# Mutating a nanobody against a bacterial tRNA-specific adenosine deaminase

The nanobody in this study covered a patch of β-strands and adjoining loops on a bacterial tRNA-specific adenosine deaminase. This surface offered exposed backbone groups for hydrogen bonding and a cluster of hydrophobic side chains, with charged residues at one end. All structures and mutation effects described here came from computer predictions, and none was measured.

Target sequence: MAEALEEARQAAEVGEIPVGAVLVRAGQIIARAHNARELDKDPTAHAELIVMREAAVLLGDWRLNECTLYVTLEPCFMCAGGIVNARVGTLVYGASDPKAGAVGSLGNVVADPRLNHRPDVIGGVGEAASADLLRTFFRARRKGGELGPRGRPDAAAGATEGRPGPA

Starting nanobody: QVQLQESGGGLVQAGGSLRLSCAASGSIVSVSPITWYRQAPGKQREWVATMFKSGELLYASSVEGRFTLSRDNAKNTVYLQMNSLKPEDTAVYYCNLNRRGEQYWGQGTQVTVSS

The predicted pose of the binder on its target:
């Protein structure tokens, strides 16, 4: 989780929402990424999807069933679907996302028994550090924008606005 | 159907030690991650430590160096050895197993650390 948090910090430094991810196989980090929606001009450039694509290229296989995905924020519906499609073996996430999360908050895509794959799931890992990064990032943007910078945040950012996360 | 039972909680003075046990009703401890959470009065449940099925261990920074996970596969039990206890460790401790989207929780065991 510490490496995923470092990716989240790097995202904040370049103006991205501070969400980071790493994918681990056999005890080794084989991919790491952070959110890149603004940098890449890509509405789907979430840390989870980036790291899963990079791992698939590295392994030469779309199946990630022996991998553990660490992500600093509860995956949204898009990324949760990607986790299922990639057959990720284990999902570890930090902070819950009550506004957009699909791993227990708004729904639970990765536990749906109608799907043909369900990872093992561990939540709350390093949650305080993940929530602090998000809170600090959005507090700083409120000072810069005063009335709501750049309009309504994307679903991935919903955990921090108007709802302080407990530690 | 898996059932989890925590035991080993109690009252202890600061600086003391306790060992919690999480016993499962099936041979599932070696094939699924086992996680300890705790919930103090008036606070939300917080993650404490996880043992992955590979045997890899992960601890919250607040307990690292003081708490140690181990398991006994023959008894299908995971242990949490808690040393150098502080009053801040006072909580109900829960073990959790999440396998293929199904969550199993124990009833919880109370740990109270007096100053």
């Amino acid at each position: 989780m510490a490496e995923a948090l470092e990716e989240a910090r790097q995202a904040a430094e370049v103006g991205e929402i501070p969400v980071g991810a790493v994918l681990v196989r056999a005890g080794q980090i084989i991919a790491r990424a952070h959110n890149a929606r603004e940098l890449d001009k890509d509405p789907t450039a979430h840390a989870e999807l980036i790291v899963m694509r990079e791992a698939a290229v590295l392994l030469g296989d779309w199946r990630l069933n022996e991998c553990t995905l660490y992500v600093t924020l509860e995956p949204c519906f898009m990324c949760a679907g990607g986790i299922v499609n990639a057959r990720v073996g284990t999902l570890v996430y930090g902070a819950s996302d009550p506004k957009a999360g699909a791993v227990g908050s708004l729904g639970n895509v990765v536990a749906d028994p109608r799907l043909n794959h369900r990872p093992d799931v561990i939540g709350g890992v390093g949650e305080a550090a993940s929530a602090d990064l998000l809170r600090t990032f959005f507090r700083a943007r409120r000072k810069g924008g005063e009335l709501g910078p750049r309009g309504r945040p994307d679903a991935a950012a919903g955990a921090t606005e108007g709802r302080p996360g407990p530690a | 159907q898996v059932q989890l039972q925590e035991s080993g909680g109690g009252l202890v003075q600061a600086g003391g030690s306790l060992r919690l046990s999480c016993a499962a009703s099936g041979s599932i401890v070696s094939v699924s991650p086992i996680t300890w959470y705790r919930q103090a009065p008036g606070k939300q449940r917080e993650w404490v430590a996880t043992m992955f099925k590979s045997g890899e261990l992960l601890y919250a920074s607040s307990v690292e160096g003081r708490f140690t996970l181990s398991r006994d596969n023959a008894k299908n039990t995971v242990y949490l050895q808690m040393n150098s206890l502080k009053p801040e460790d006072t909580a109900v401790y829960y073990c959790n197993l999440n396998r293929r989207g199904e969550q199993y929780w124990g009833q919880g065991t109370q740990v109270t650390v007096s100053s």

Residues are numbered sequentially along each chain, without an antibody numbering scheme.

In the starting model, the binder lay along the target segment from Asp120 to Val125. Its Pro33 in CDR1, with Thr50 and Phe52 in CDR2, gathered around the target's Ile122, while Asn98 and Arg100 in CDR3 made hydrogen bonds nearby. From the binder's framework, Tyr37 hydrogen-bonded to the backbone of the target's Gly123, and Trp47 rested on the target's Gly124 and Val125. Each step below was made from, and compared with, the best design up to that point, called the reference.

1. The first step combined N98Y and R100K in CDR3. Asn98 had rested against the target's Val121 and hydrogen-bonded to its backbone, while the backbone of Arg100 had bonded to the target's Asp120. With these mutations, the nanobody was predicted to bind more loosely, and the starting design remained the reference. The variant could not be placed reliably, so its contacts were unknown. A bulky tyrosine may have been unable to reproduce the short asparagine's bond, though its effect was not separated from that of R100K.

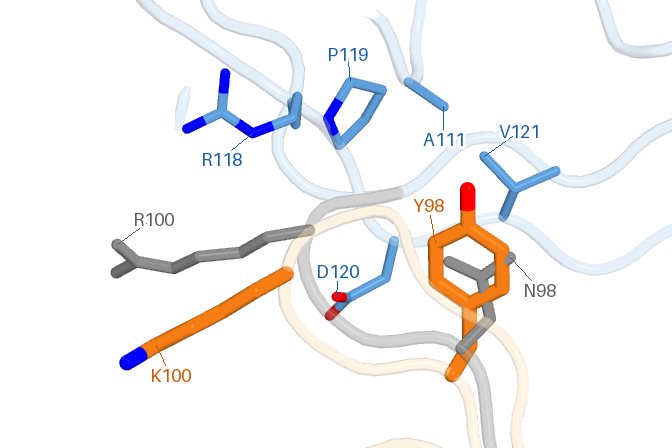
N98Y and R100K near the target's Arg118, Asp120 and Val121, with old side chains in gray, new ones in orange and target residues in blue. Each close-up shows one of several predicted models, with close polar atoms joined by dashes; only those that persist from model to model count as bonds in the text.

2. P33G was paired with N98K. Pro33 had lain against the target's Asp120 and Ile122, beside the bond from the binder's Asn98 to the target's Val121. The modelling suggested that the pair loosened binding relative to the reference, and neither mutation was kept. No dependable arrangement of the complex emerged. Glycine removes the surface and rigidity of the proline ring, and lysine brings a long, charged side chain, so either could have been responsible.

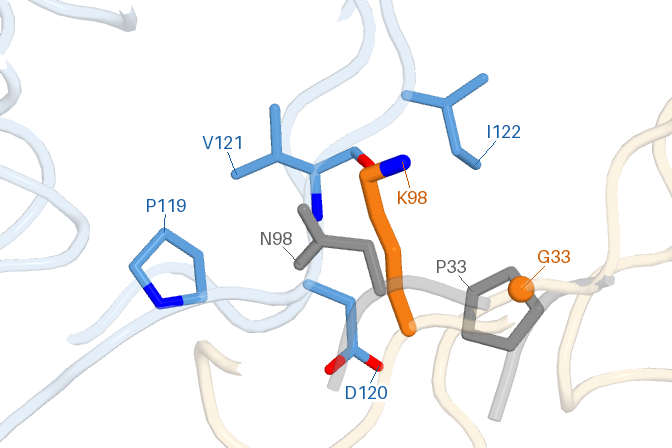
P33G and N98K, laid onto the earlier design's pose, beside the target's Pro119 to Ile122.

3. F52Y and L58V both changed CDR2. Phe52 had leaned on the target's Val92 and Ile122, while Leu58 had only grazed its Tyr70 and Val125. The binder bearing both underperformed the reference in the prediction and was set aside. Its position on the target was uncertain. One possible cost was bringing the tyrosine hydroxyl into a hydrophobic patch, and another was shortening the side chain at position 58.

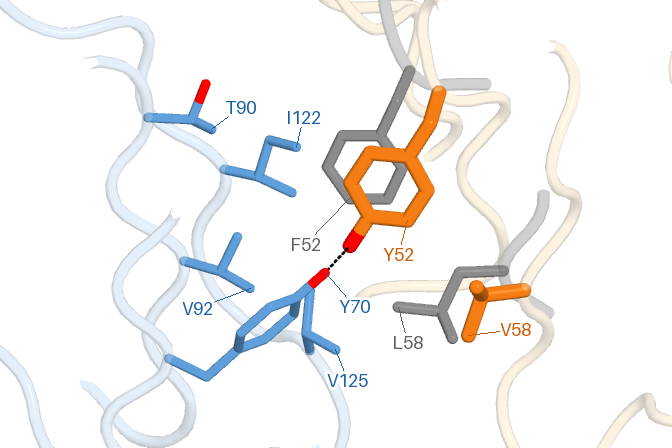
F52Y and L58V with the target's Tyr70, Val92, Ile122 and Val125.

4. T50I altered a CDR2 threonine that had sat against the target's Ile122. The variant showed reduced predicted binding, so Thr50 stayed. The model gave no trustworthy contacts for the new residue. Isoleucine would seem a natural partner for another isoleucine, but it is larger than threonine and lacks the hydroxyl, so it may have crowded the site or unsettled the binder's own structure.

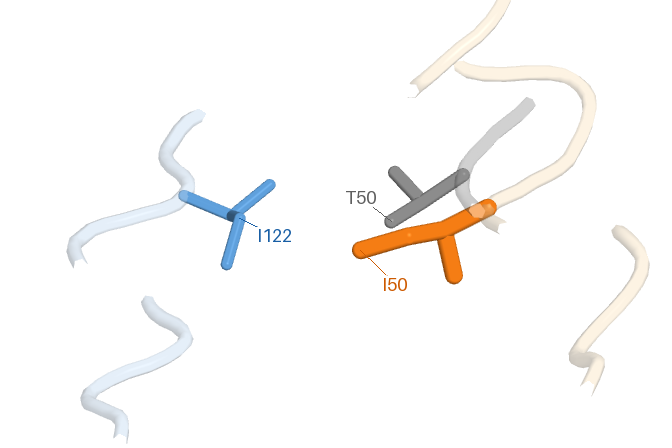
T50I next to the target's Ile122.

5. F52L came with R100Q, replacing the ring that had met the target's Val92 and Ile122 and the arginine whose backbone had bonded to its Asp120. With both included, the binder was expected to fall short of the reference, which stayed unchanged. The binding geometry was unresolved. A backbone bond can in principle survive a side-chain swap, which made the altered shape at position 52 a plausible cause, but the two mutations were not tested apart.

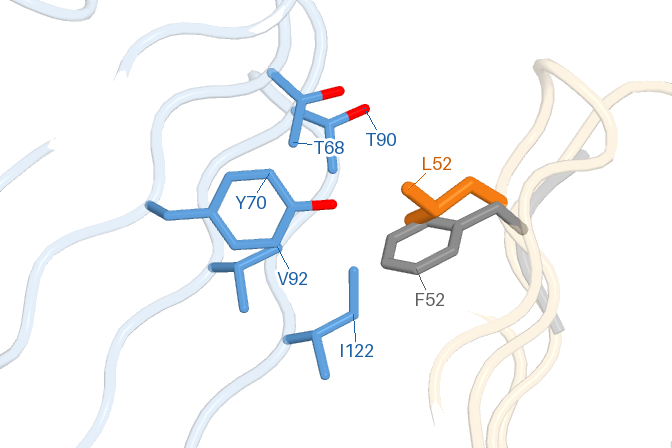
F52L among the target's Tyr70, Thr90, Val92 and Ile122.

6. T35S in CDR1 was combined with N98P in CDR3. Thr35 had made only light contact with the target's Ile122, and Asn98 had held the backbone of its Val121. This nanobody was predicted to bind more tightly and became the reference, carrying both mutations forward. Ser35 kept the light contact, while Pro98 settled against the target's Asp120 and Val121. The hydrogen bonds from binder positions 98 and 100 disappeared, but the binder's Gln103 now bonded to the Val121 backbone. Proline may have stiffened CDR3 in a shape that suited the strand, although the smaller Ser35 could also have contributed.

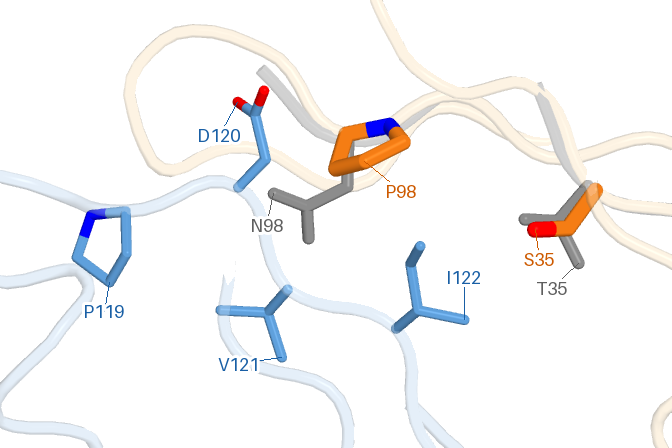
T35S and N98P along the target's Pro119 to Ile122.

7. F52I exchanged the aromatic ring beside the target's Val92 and Ile122 for a branched aliphatic side chain. The modelled complex suggested essentially no change in binding, and the reference kept Phe52. Ile52 only brushed the target's Tyr70 and Ile122. Since the lighter contact carried no evident penalty, the ring itself appeared to be dispensable.

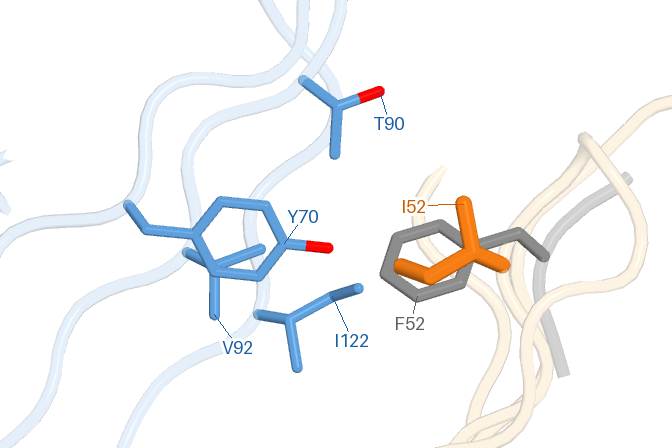
F52I with the target's Tyr70, Thr90, Val92 and Ile122.

8. G101N added a side chain to a CDR3 glycine that had just reached the target's Ala111 and Arg118. The binder bearing it was computed to perform far below the reference, and Gly101 was retained. No credible docked position was found. The faint original contacts did not explain so large a loss. Glycine may have allowed a particular turn in the loop, or there may have been no room for a side chain.

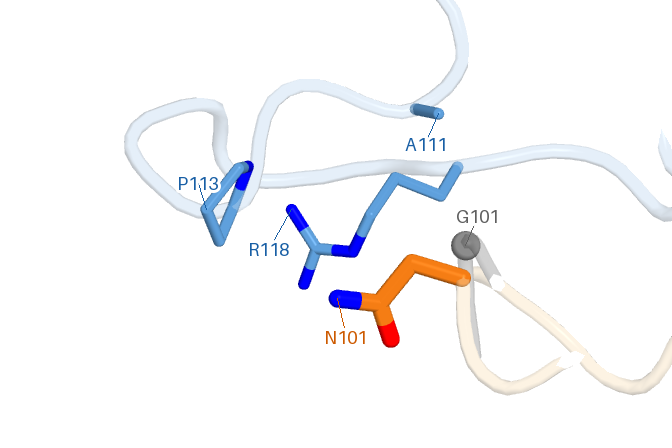
G101N near the target's Ala111, Pro113 and Arg118.

9. P33N and R100E were introduced together. Pro33 had rested on the target's Asp120 and Ile122, and Arg100 by now only skimmed its Arg118. The variant showed improved predicted binding and became the reference. Asn33 hydrogen-bonded to the target's Thr90 and Asp120 while staying against Ile122, and Glu100 lightly touched the target's Arg118 and Asp120. The binder's Pro98 lost its close contact with the target's Val121. The new hydrogen bonds offered a likely explanation, but removing a positive charge near Arg118 might also have helped.

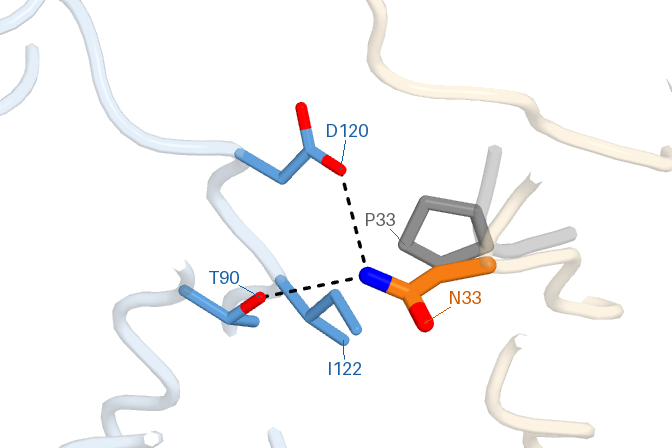
P33N beside the target's Thr90, Asp120 and Ile122.

10. F52Y was tried with R99D. In this reference, Phe52 had pressed against the target's Tyr70, Val92 and Ile122, and Arg99 in CDR3 had been in marginal contact with its Asp120. With these mutations included, the binder was expected to trail the reference by a wide margin, and both were dropped. The complex was too uncertain to yield contacts. Asp99 may have been repelled by Asp120, and the tyrosine hydroxyl was again a possible burden, as in step 3.

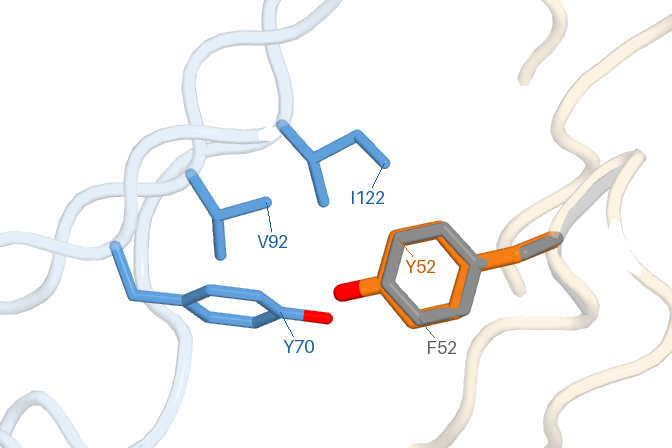
F52Y, laid onto the earlier design's pose, with the target's Tyr70, Val92 and Ile122.

11. N33R accompanied F52L. Asn33 had bonded to the target's Thr90 and Asp120, and Phe52 had covered its Tyr70, Val92 and Ile122. The nanobody was predicted to bind much more loosely, leaving the reference in place. It had no well-defined position on the target. Arginine might have been expected to pair with Asp120, but it was perhaps too long for the space that asparagine occupied. Leucine at position 52, also present in step 5, could have shared the blame.

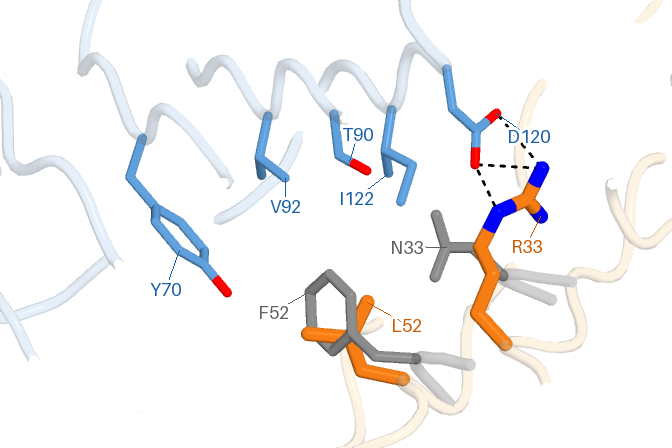
N33R and F52L facing the target's Tyr70, Thr90, Val92, Asp120 and Ile122.

12. S35F put an aromatic ring in place of a serine that had lain at the fringe of the target's Ile122. The modelling suggested that this greatly loosened binding, so Ser35 was kept. The new contacts could not be established. Serine and threonine had both been accommodated here, so the ring probably exceeded the available space. A light contact does not always mean that there is a cavity to fill.

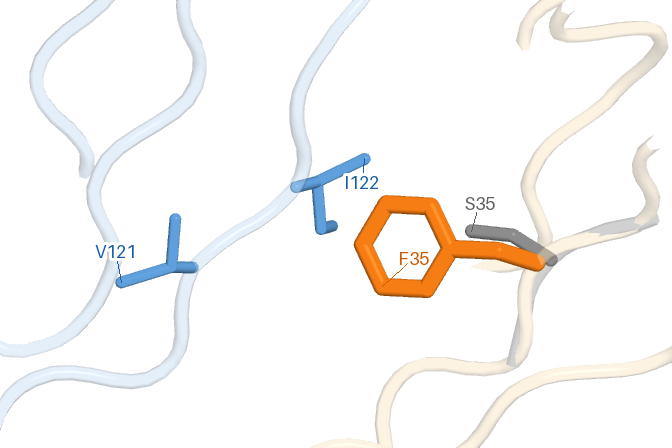
S35F, laid onto the earlier design's pose, by the target's Val121 and Ile122.

13. P98L replaced the CDR3 proline that had rested on the target's Asp120. The binder bearing leucine fell far behind the reference in the prediction, and Pro98 remained. Its placement was unreliable. Leucine is both bulkier and more flexible than proline. Together with the tyrosine and lysine variants of steps 1 and 2, the result suggested that this position needed a compact residue.

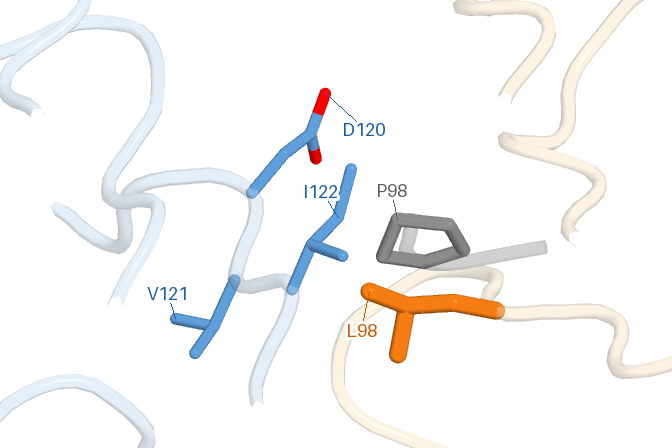
P98L beside the target's Asp120, Val121 and Ile122.

14. F52I was made again, now in a binder carrying Asn33 and Glu100, where Phe52 had lain against the target's Tyr70, Val92 and Ile122. The variant showed improved predicted binding and became the reference. Ile52 made only glancing contacts with the target's Thr68, Tyr70, Val92 and Ile122, but the binder's Glu56 gained a hydrogen bond to Tyr70. The smaller side chain may have let CDR2 settle differently in this background. The same mutation had been neutral in step 7, so its value seemed to depend on the residues around it.

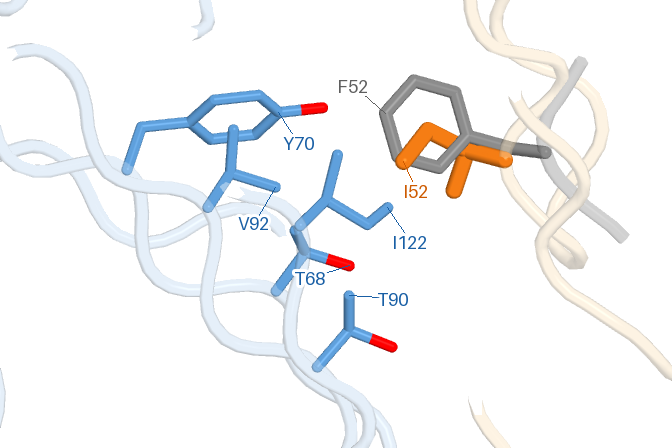
F52I with the target's Thr68, Tyr70, Thr90, Val92 and Ile122.

15. N33D changed the asparagine that had bonded to the target's Thr90 and Asp120 and leaned on its Ile122. With aspartate there, the binder was expected to underperform the reference severely, and Asn33 was retained. The prediction did not settle on a binding mode. Aspartate has nearly the shape of asparagine, so the likely cause was chemical: the mutation removed a hydrogen-bond donor and put a negative charge next to Asp120.

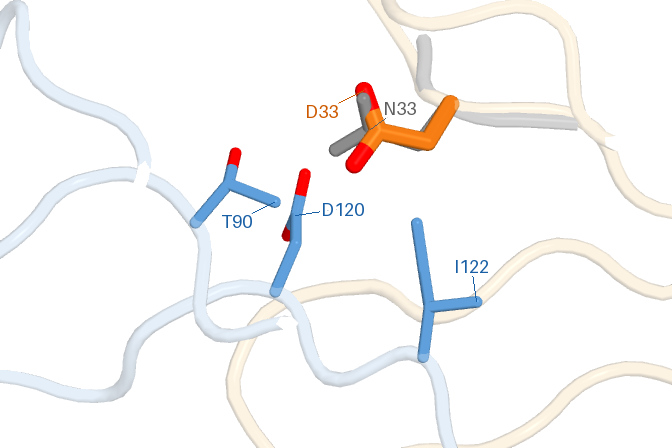
N33D, laid onto the earlier design's pose, near the target's Thr90, Asp120 and Ile122.

The best design overall came from step 14 and carried P33N, T35S, F52I, N98P and R100E. It was predicted to bind far better than the starting nanobody, although its interface was modelled with only moderate confidence.

Final nanobody: QVQLQESGGGLVQAGGSLRLSCAASGSIVSVSNISWYRQAPGKQREWVATMIKSGELLYASSVEGRFTLSRDNAKNTVYLQMNSLKPEDTAVYYCNLPREGEQYWGQGTQVTVSS

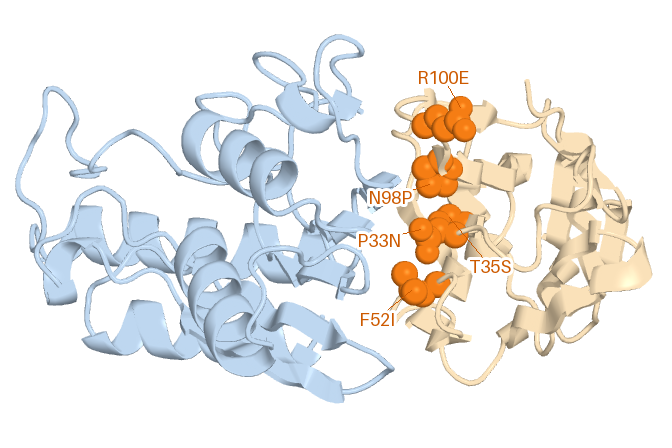
The whole final complex, with the target in pale blue, the binder in pale orange and the side chains changed by P33N, T35S, F52I, N98P and R100E as orange spheres.

Overall, the predictions favored a binder that followed the target's strand from Asp120 to Gly123 and surrounded Ile122 with modestly sized side chains. In the final model, the binder's Tyr37 and Gln103 hydrogen-bonded to that strand's backbone, and Trp47 covered the loop beyond it. The binder's Lys53 formed a salt bridge with the target's Asp120, while Glu56 and Leu58 engaged the target's Tyr70. These roles were read from the structure and were not tested by individual mutations.

Among the varied binder positions, the predictions favored a neutral, hydrogen-bond-donating asparagine at 33, a small residue at 35, threonine at 50, proline at 98 and glycine at 101. Isoleucine was preferred at 52 once Asn33 and Glu100 were present. They argued against a negative charge at 33 and against added bulk at 35, 50, 98 or 101. Glycine or arginine at 33, tyrosine or leucine at 52 and aspartate at 99 also looked unfavorable, though less certainly, because each was tried only alongside another mutation.